The surface this nanobody covers on 6-carboxy-5,6,7,8-tetrahydropterin synthase, from an Acidobacteriota bacterium, is a patch where strands meet loops and a little helix. Structures and outcomes alike are computed, so every statement about binding is a prediction rather than a measurement.

Target sequence: MRFTICSSFLATHRIRIDVDGTLEPMHAHNWRIGAFLTVPENNMGAVSEAEAFLSEWVSRYDGNCLNDVAPFDAINPTAEEVARALADEITDSVPKATVECIEVGEAAGFSAIYWPEAK

Starting binder: EVKLVESGGGLVQPGGSLRLSCAASGSLSSLLLVGWYRQTPGKQRDLVADIALGGITNYGDSVKGRFTISRDNTKNTVYLQMNSLKPEDTAVYYCYGINADDTHYWGQGTQVTVSS

Predicted structure:
Amino acid sequence: MRFTICSSFLATHRIRIDVDGTLEPMHAHNWRIGAFLTVPENNMGAVSEAEAFLSEWVSRYDGNCLNDVAPFDAINPTAEEVARALADEITDSVPKATVECIEVGEAAGFSAIYWPEAK
Amino acid sequence: EVKLVESGGGLVQPGGSLRLSCAASGSLSSLLLVGWYRQTPGKQRDLVADIALGGITNYGDSVKGRFTISRDNTKNTVYLQMNSLKPEDTAVYYCYGINADDTHYWGQGTQVTVSS
């Protein structure tokens, strides 16, 4: 069974520029999250677990600066890295759900999509 | 719109303490991040401390353990308690904030001078 769970949070972030390590200015966004998942047929428990996990995960960042909350205290908090981190954490914490892709939007009209298919 | 007004700067001896206040017009809870930067002549503004709406604080390396940031949303005020002040803390201190729409606000600055 395929399903999508959506959430959002308000957070600031700064991006490190790889060339010279310079930080970009701090920016605030309404971060939009879409997780596209597959669970075994008739496993509504896995759906509930995935929904509960996403709610808790979002609560870590809501109202905060991404750079101050793991893993983005060590990883550059780009939309792509936010999507990758969520995909990895769902995979670890909700093993009955398979992540098809994660979409993360930080600006109007644009989003990053992470596809963990190569795993 | 939010306006940020600093107060509490002044002259203090080394080892002394000061408390800076930043009064926000409107609701302080509209700011996702609020804090303090400082600047000496000819240099860029450096982070002193900030506090997120979610409560997480961050400090510049040179002030950790000596300075404490706090916010009082009911008074729409952010505080910076500065203890064990050193001559190198001499600077203009600016209040700074960012709202959910990525609007950035700067105060006009308050001078802190640490000198015998």

Numbering runs sequentially along each chain, with no antibody scheme. The binder's CDR1 lies against target strand residues L10, A11 and T12 and loop residue M26. CDR2 meets the target's G63 and N64 in a loop and D68 in a helix, while CDR3 reaches target L10, M26, H27 and A28. Each design makes its swaps in the running best, initially the starting binder.

## Design 1: I56W

Carrying I56W, the binder is predicted to be greatly impaired in binding relative to the running best. In CDR2, I56 rests against target N64 and D68, but the tryptophan variant has no reliable modelled placement. The large indole may not fit where the compact isoleucine does. I56 stays.

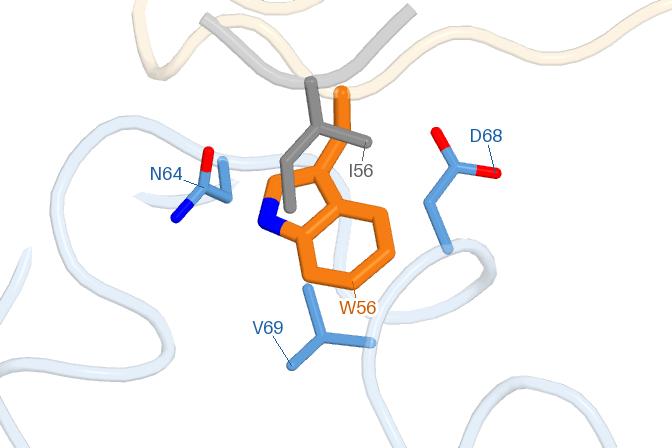
I56W near target N64, D68 and V69, with the old side chain gray, the new one orange and target residues blue. Each close-up shows one of several predicted models, with close polar atoms joined by dashes; the text goes by what most predictions agree on, which may be fewer bonds.

## Design 2: D102N

Once D102N is made, the predicted interaction is severely undermined. D102, in CDR3, sits against target H27 and A28, hydrogen bonding to the histidine and to the alanine's backbone. With asparagine, the complex becomes uncertain. The shape hardly changes, which suggests that the charge or the two acceptor oxygens matter. The swap is dropped.

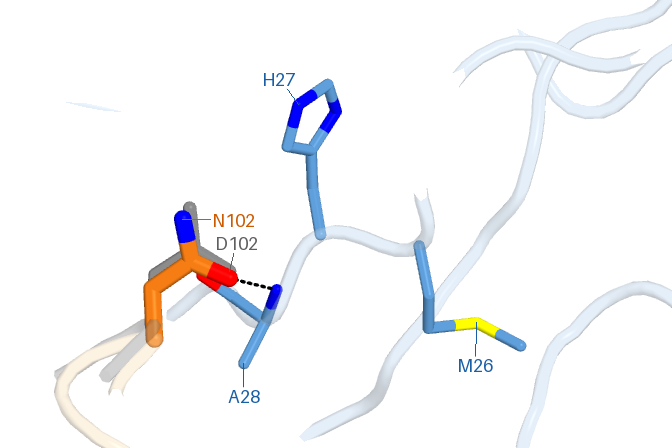
D102N beside target M26, H27 and A28.

## Design 3: G54D

Relative to the running best, G54D is expected to weaken the association. G54, in CDR2, makes a backbone-to-backbone hydrogen bond with target G63, whereas the variant cannot be placed with confidence. An added acid may be unwelcome near the target's D62, or the loop may miss glycine's flexibility. Glycine remains.

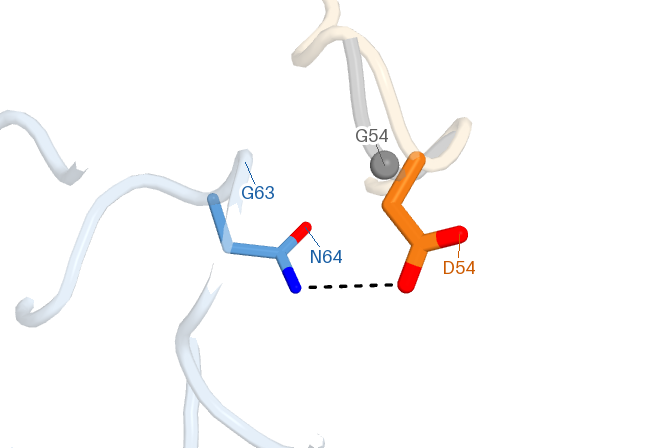
G54D with target G63 and N64.

## Design 4: D102M

Predicted affinity after D102M is sharply reduced. Methionine cannot reproduce the carboxylate's hydrogen bonds to target H27 and A28, and no dependable binding arrangement emerges. Hydrophobic bulk seems a poor substitute for that polar pairing, so D102 stays.

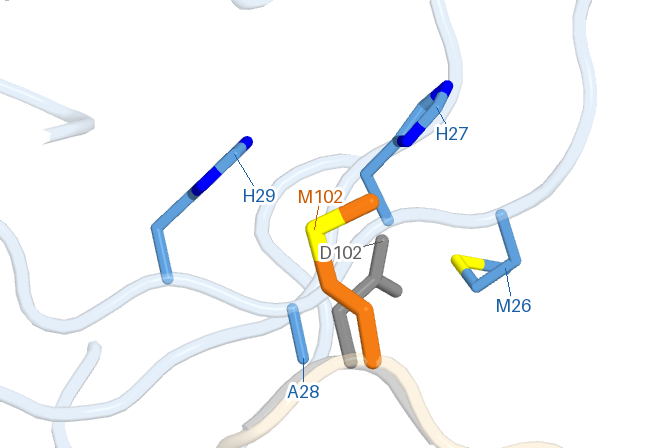
D102M near target M26, H27, A28 and H29.

## Design 5: D50F

Carrying D50F, the nanobody is predicted to be a much weaker binder than the running best. D50, in CDR2, lies close to the like charge of target D68, so removing it might be expected to help. Yet the variant's position on the target is unresolved. The ring may crowd the site, or D50 may support the binder's own loop, but the contacts don't settle it. D50 is retained.

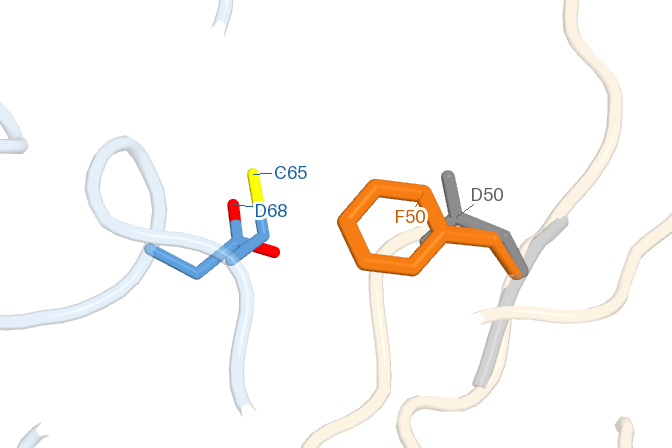
D50F laid onto the earlier design's pose, near target C65 and D68.

## Design 6: G54E

With G54E, the binder is heavily impaired in modelled binding against the running best. The glycine's backbone bond to target G63 gives way to an uncertain complex. Both acids fare poorly here, which fits repulsion from target D62, although the loss of glycine itself could also explain it. The swap is discarded.

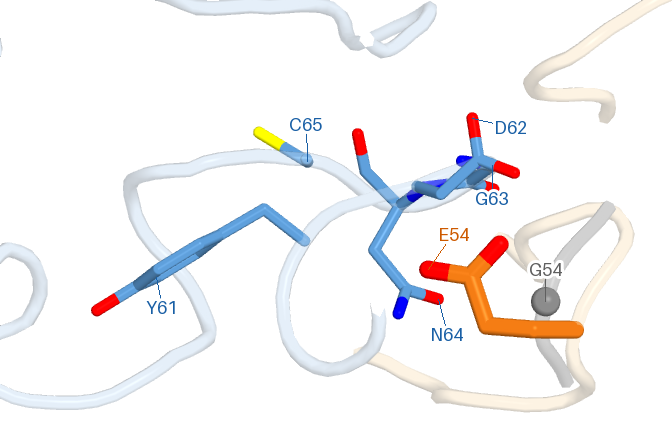
G54E superimposed on the earlier design's pose, with target Y61, D62, G63, N64 and C65.

## Design 7: I56P

Once I56P is made, the computed interaction is undermined. Isoleucine's packing against target N64 and D68 is replaced by no trustworthy arrangement. Proline has less reach and constrains the backbone, so, taken with tryptophan, it suggests that this position is particular about shape. I56 is kept.

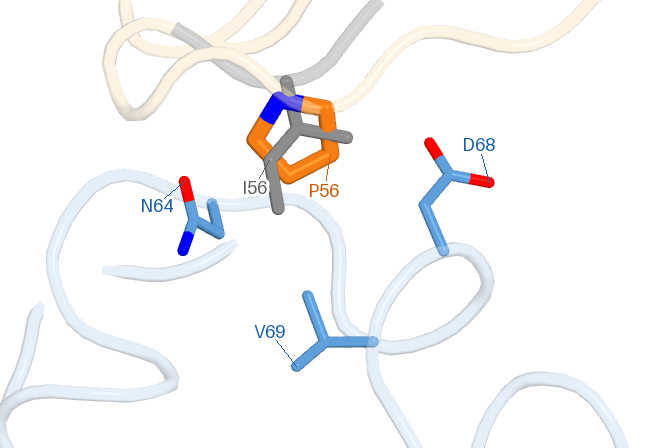
I56P alongside target N64, D68 and V69.

## Design 8: D102G

Relative to the running best, D102G greatly weakens the predicted association. Glycine removes the side chain that bonds to target H27 and A28, and the binder finds no convincing seat. Since glycine adds no bulk, crowding is unlikely to be the common problem at this position. The aspartate stays.

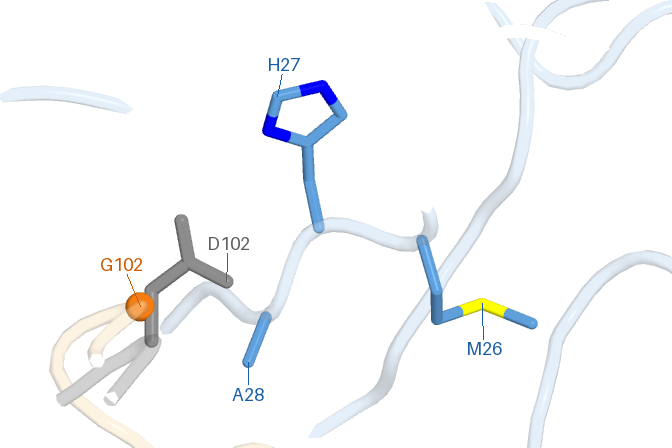
D102G next to target M26, H27 and A28.

## Design 9: L31F

Computed affinity after L31F is improved. Neither leucine nor phenylalanine at this CDR1 position touches the target consistently, and the binder's A100 even loses its packing against target L10. The contacts don't explain the gain, though the ring might steady the loop carrying the neighbouring L32. This becomes the running best.

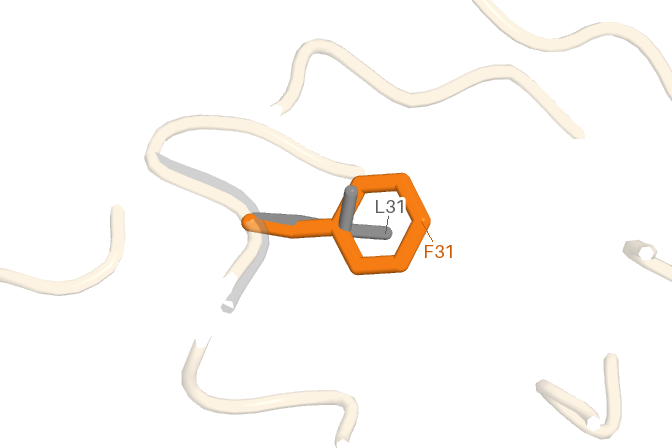
L31F, with no target residue close enough to be drawn.

## Design 10: L32Y

Carrying L32Y, the nanobody is expected to bind far more weakly than the running best. L32, in CDR1, lies across target L10, A11 and T12, while the tyrosine variant has no well-defined placement. A long, flat ring with a hydroxyl probably suits this stretch of strand less well than leucine. L32 remains.

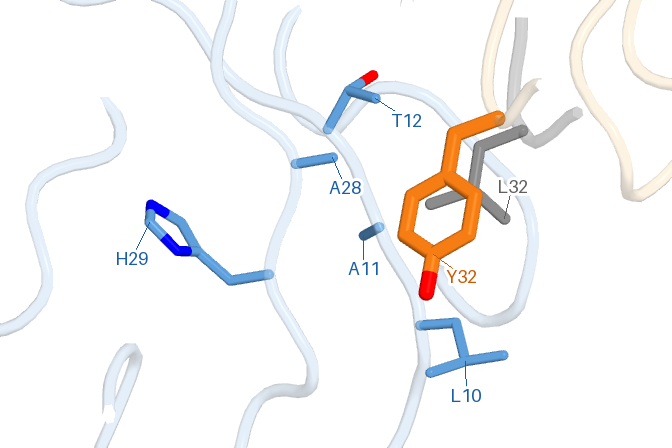
L32Y with target L10, A11, T12, A28 and H29.

## Design 11: G55K/H104Q

Carrying G55K/H104Q, the binder is strongly impaired in predicted binding relative to the running best. G55 in CDR2 only grazes target N64, and H104 in CDR3 hydrogen bonds to the backbone of target M26. The variant's complex is uncertain. Lysine could distort the loop, or glutamine could miss the histidine's bond, but their effects cannot be separated. Neither is kept.

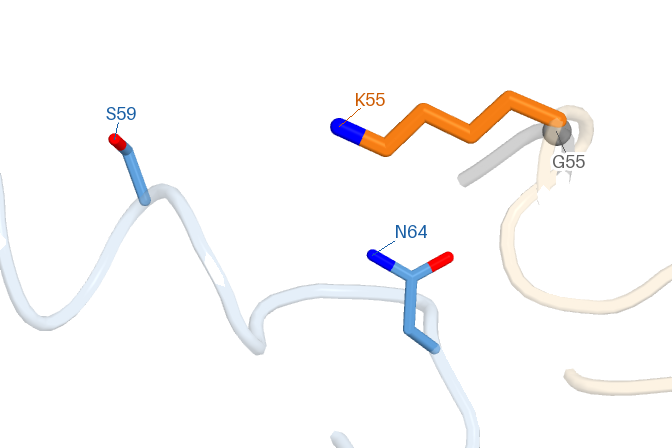
G55K laid onto the earlier design's pose, near target S59 and N64.

## Design 12: L32N

Once L32N is made, the modelled interaction is badly undermined. Asparagine approaches leucine in size, but puts a polar amide where hydrocarbon covers target L10, A11 and T12, and no reliable placement results. Together with tyrosine, it suggests that the site prefers a nonpolar side chain of moderate size. Leucine stays.

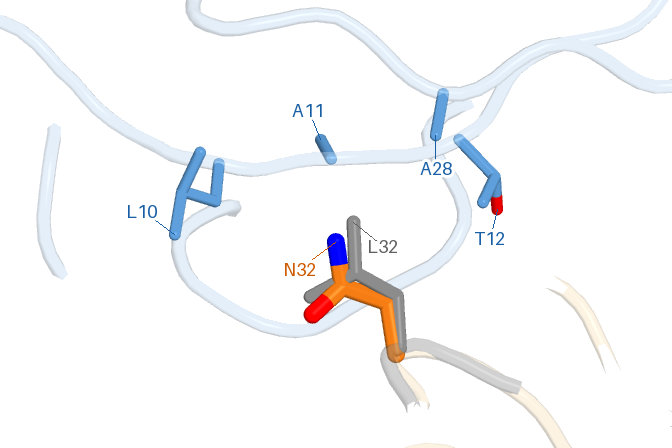
L32N superimposed on the earlier design's pose, with target L10, A11, T12 and A28.

## Design 13: L32I/I56L

Relative to the running best, L32I/I56L is predicted to weaken the association. I32 keeps the contacts with target L10, A11 and T12 and adds G63, and the binder's A100 regains target L10. L56 still meets target N64 but lets go of D68. Both swaps only move a branch point, so precise shape seems to matter more than added contacts, though either could be responsible. The pair is dropped.

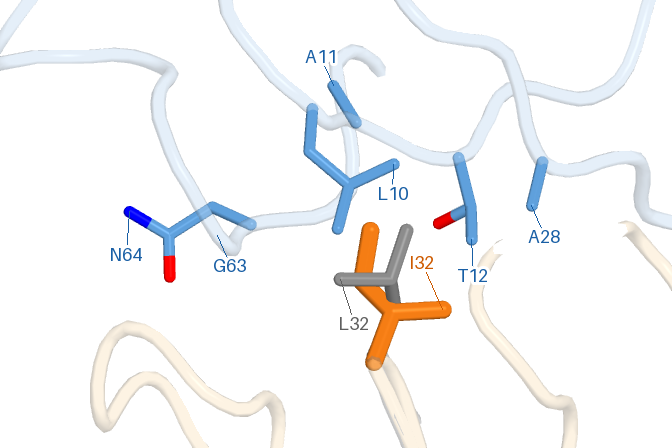
L32I among target L10, A11, T12, A28, G63 and N64.

## Design 14: D102L

Expected affinity after D102L is greatly reduced. Leucine branches like aspartate but offers no side-chain hydrogen bonds to target H27 or A28, and the binding arrangement is left unclear. With asparagine, methionine and glycine also faring poorly, the carboxylate itself looks like the requirement. D102 is retained.

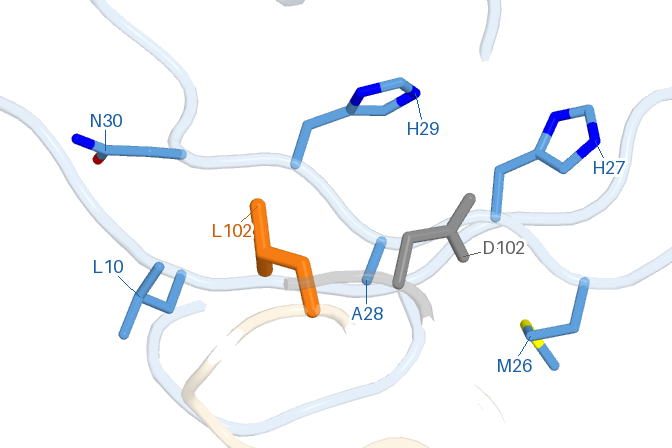
D102L near target L10, M26, H27, A28, H29 and N30.

## Design 15: Y96L/N99A

Carrying Y96L/N99A, the nanobody is predicted to be a weaker binder than the running best. In CDR3, Y96 brushes target M26, while L96 makes no lasting contact. Position 99 just skims target A28 both before and after. Such marginal contacts explain little, and either swap might instead alter how the loop is supported. Neither is carried forward.

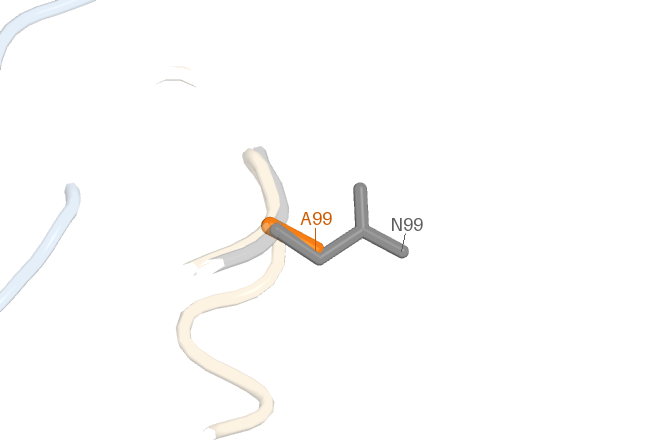
N99A, with no target residue near enough to show.

## Design 16: A52S/N99P

With A52S/N99P, the binder is improved in predicted binding over the running best. In CDR2, S52 keeps alanine's packing against target N64 and adds a hydrogen bond to it, a natural pairing of a small hydroxyl with an amide. P99 still only skims target A28, but may stiffen CDR3, where A100 again meets target L10. Either swap or both could supply the gain. The pair joins L31F in the running best.

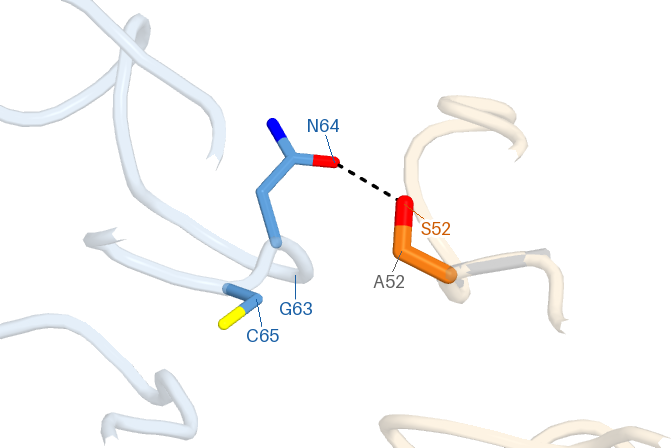
A52S beside target G63, N64 and C65.

## Design 17: G54K

Once G54K is made, the computed interaction is strengthened. K54 preserves the backbone bond to target G63, adds a hydrogen bond to the backbone of D62, and lies along D62, G63 and N64. The gain comes even though the binder's I56 stops packing against target D68 and its N58 loses a hydrogen bond to that residue.

Glycine is evidently not essential, at least in this background. The contrast with aspartate and glutamate suggests that this acidic neighbourhood prefers positive charge, although no salt bridge is modelled. K54 enters the running best.

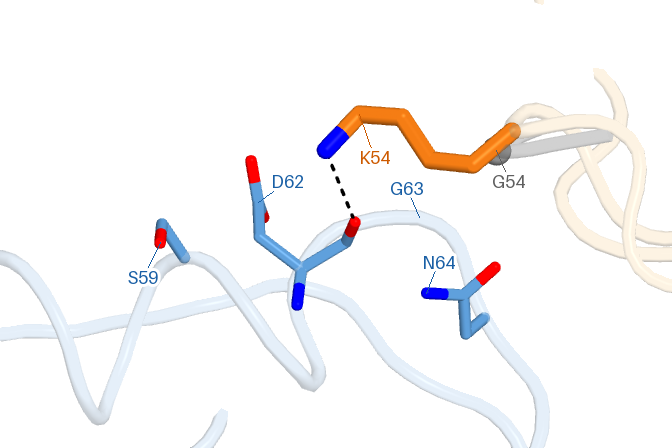
G54K with target S59, D62, G63 and N64.

## Design 18: L32F/S52T

Relative to the running best, L32F/S52T is expected to weaken the association severely. L32 covers target L10, A11 and T12, and S52 bonds to target N64, but the variant has no dependable placement. Phenylalanine may be too bulky, as suspected for tyrosine, or threonine's extra methyl may crowd N64. Neither can be singled out, and both are dropped.

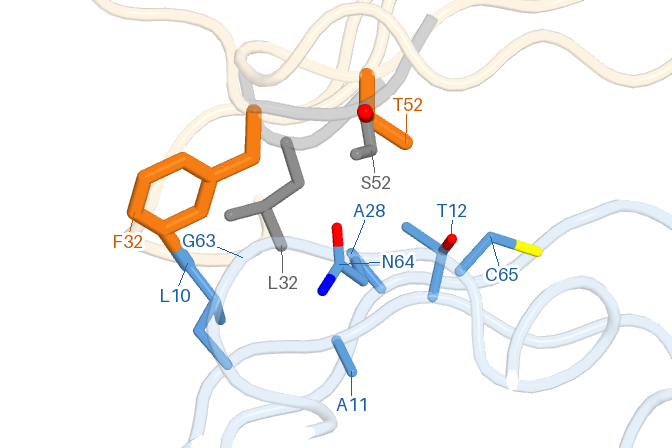
L32F/S52T with target L10, A11, T12, A28, G63, N64 and C65.

## What this target wants

The best design overall is design 17, carrying L31F/A52S/G54K/N99P. It is predicted to bind far better than the starting nanobody, with moderate confidence in the modelled interface.

Best sequence: EVKLVESGGGLVQPGGSLRLSCAASGSLSSFLLVGWYRQTPGKQRDLVADISLKGITNYGDSVKGRFTISRDNTKNTVYLQMNSLKPEDTAVYYCYGIPADDTHYWGQGTQVTVSS

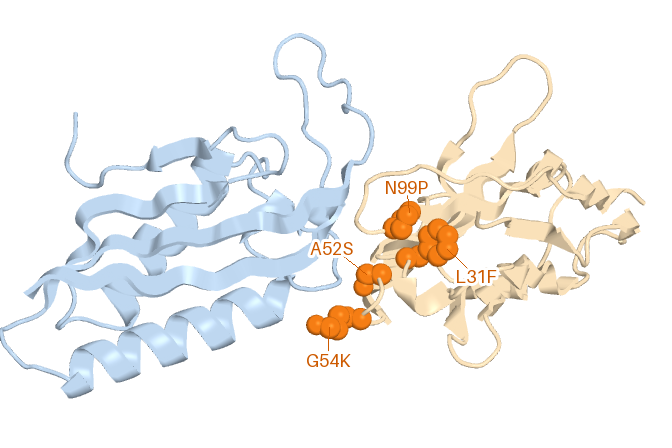
The whole final complex, with the target pale blue, the binder pale orange and side chains that differ from the start as orange spheres.

On the strands, the predictions favor leucine at binder position 32, covering target L10 to T12, and aspartate at 102, bonding to target H27 and A28. Binder L33 and I98 rest on target M26, H104 bonds to its backbone, and A100 meets target L10, though none of these was varied alone.

Along the target's D62 to N64 loop, they favor backbone pairing from binder positions 53 and 54, lysine at 54 and isoleucine at 56. Serine at 52 and proline at 99 are supported only as a pair, while phenylalanine at 31 appears to help indirectly.

The predictions argue against replacing the binder's D102, putting acids at 54, aromatic or polar residues at 32, or tryptophan or proline at 56. They also disfavor phenylalanine at 50, even though it removes a like charge next to target D68.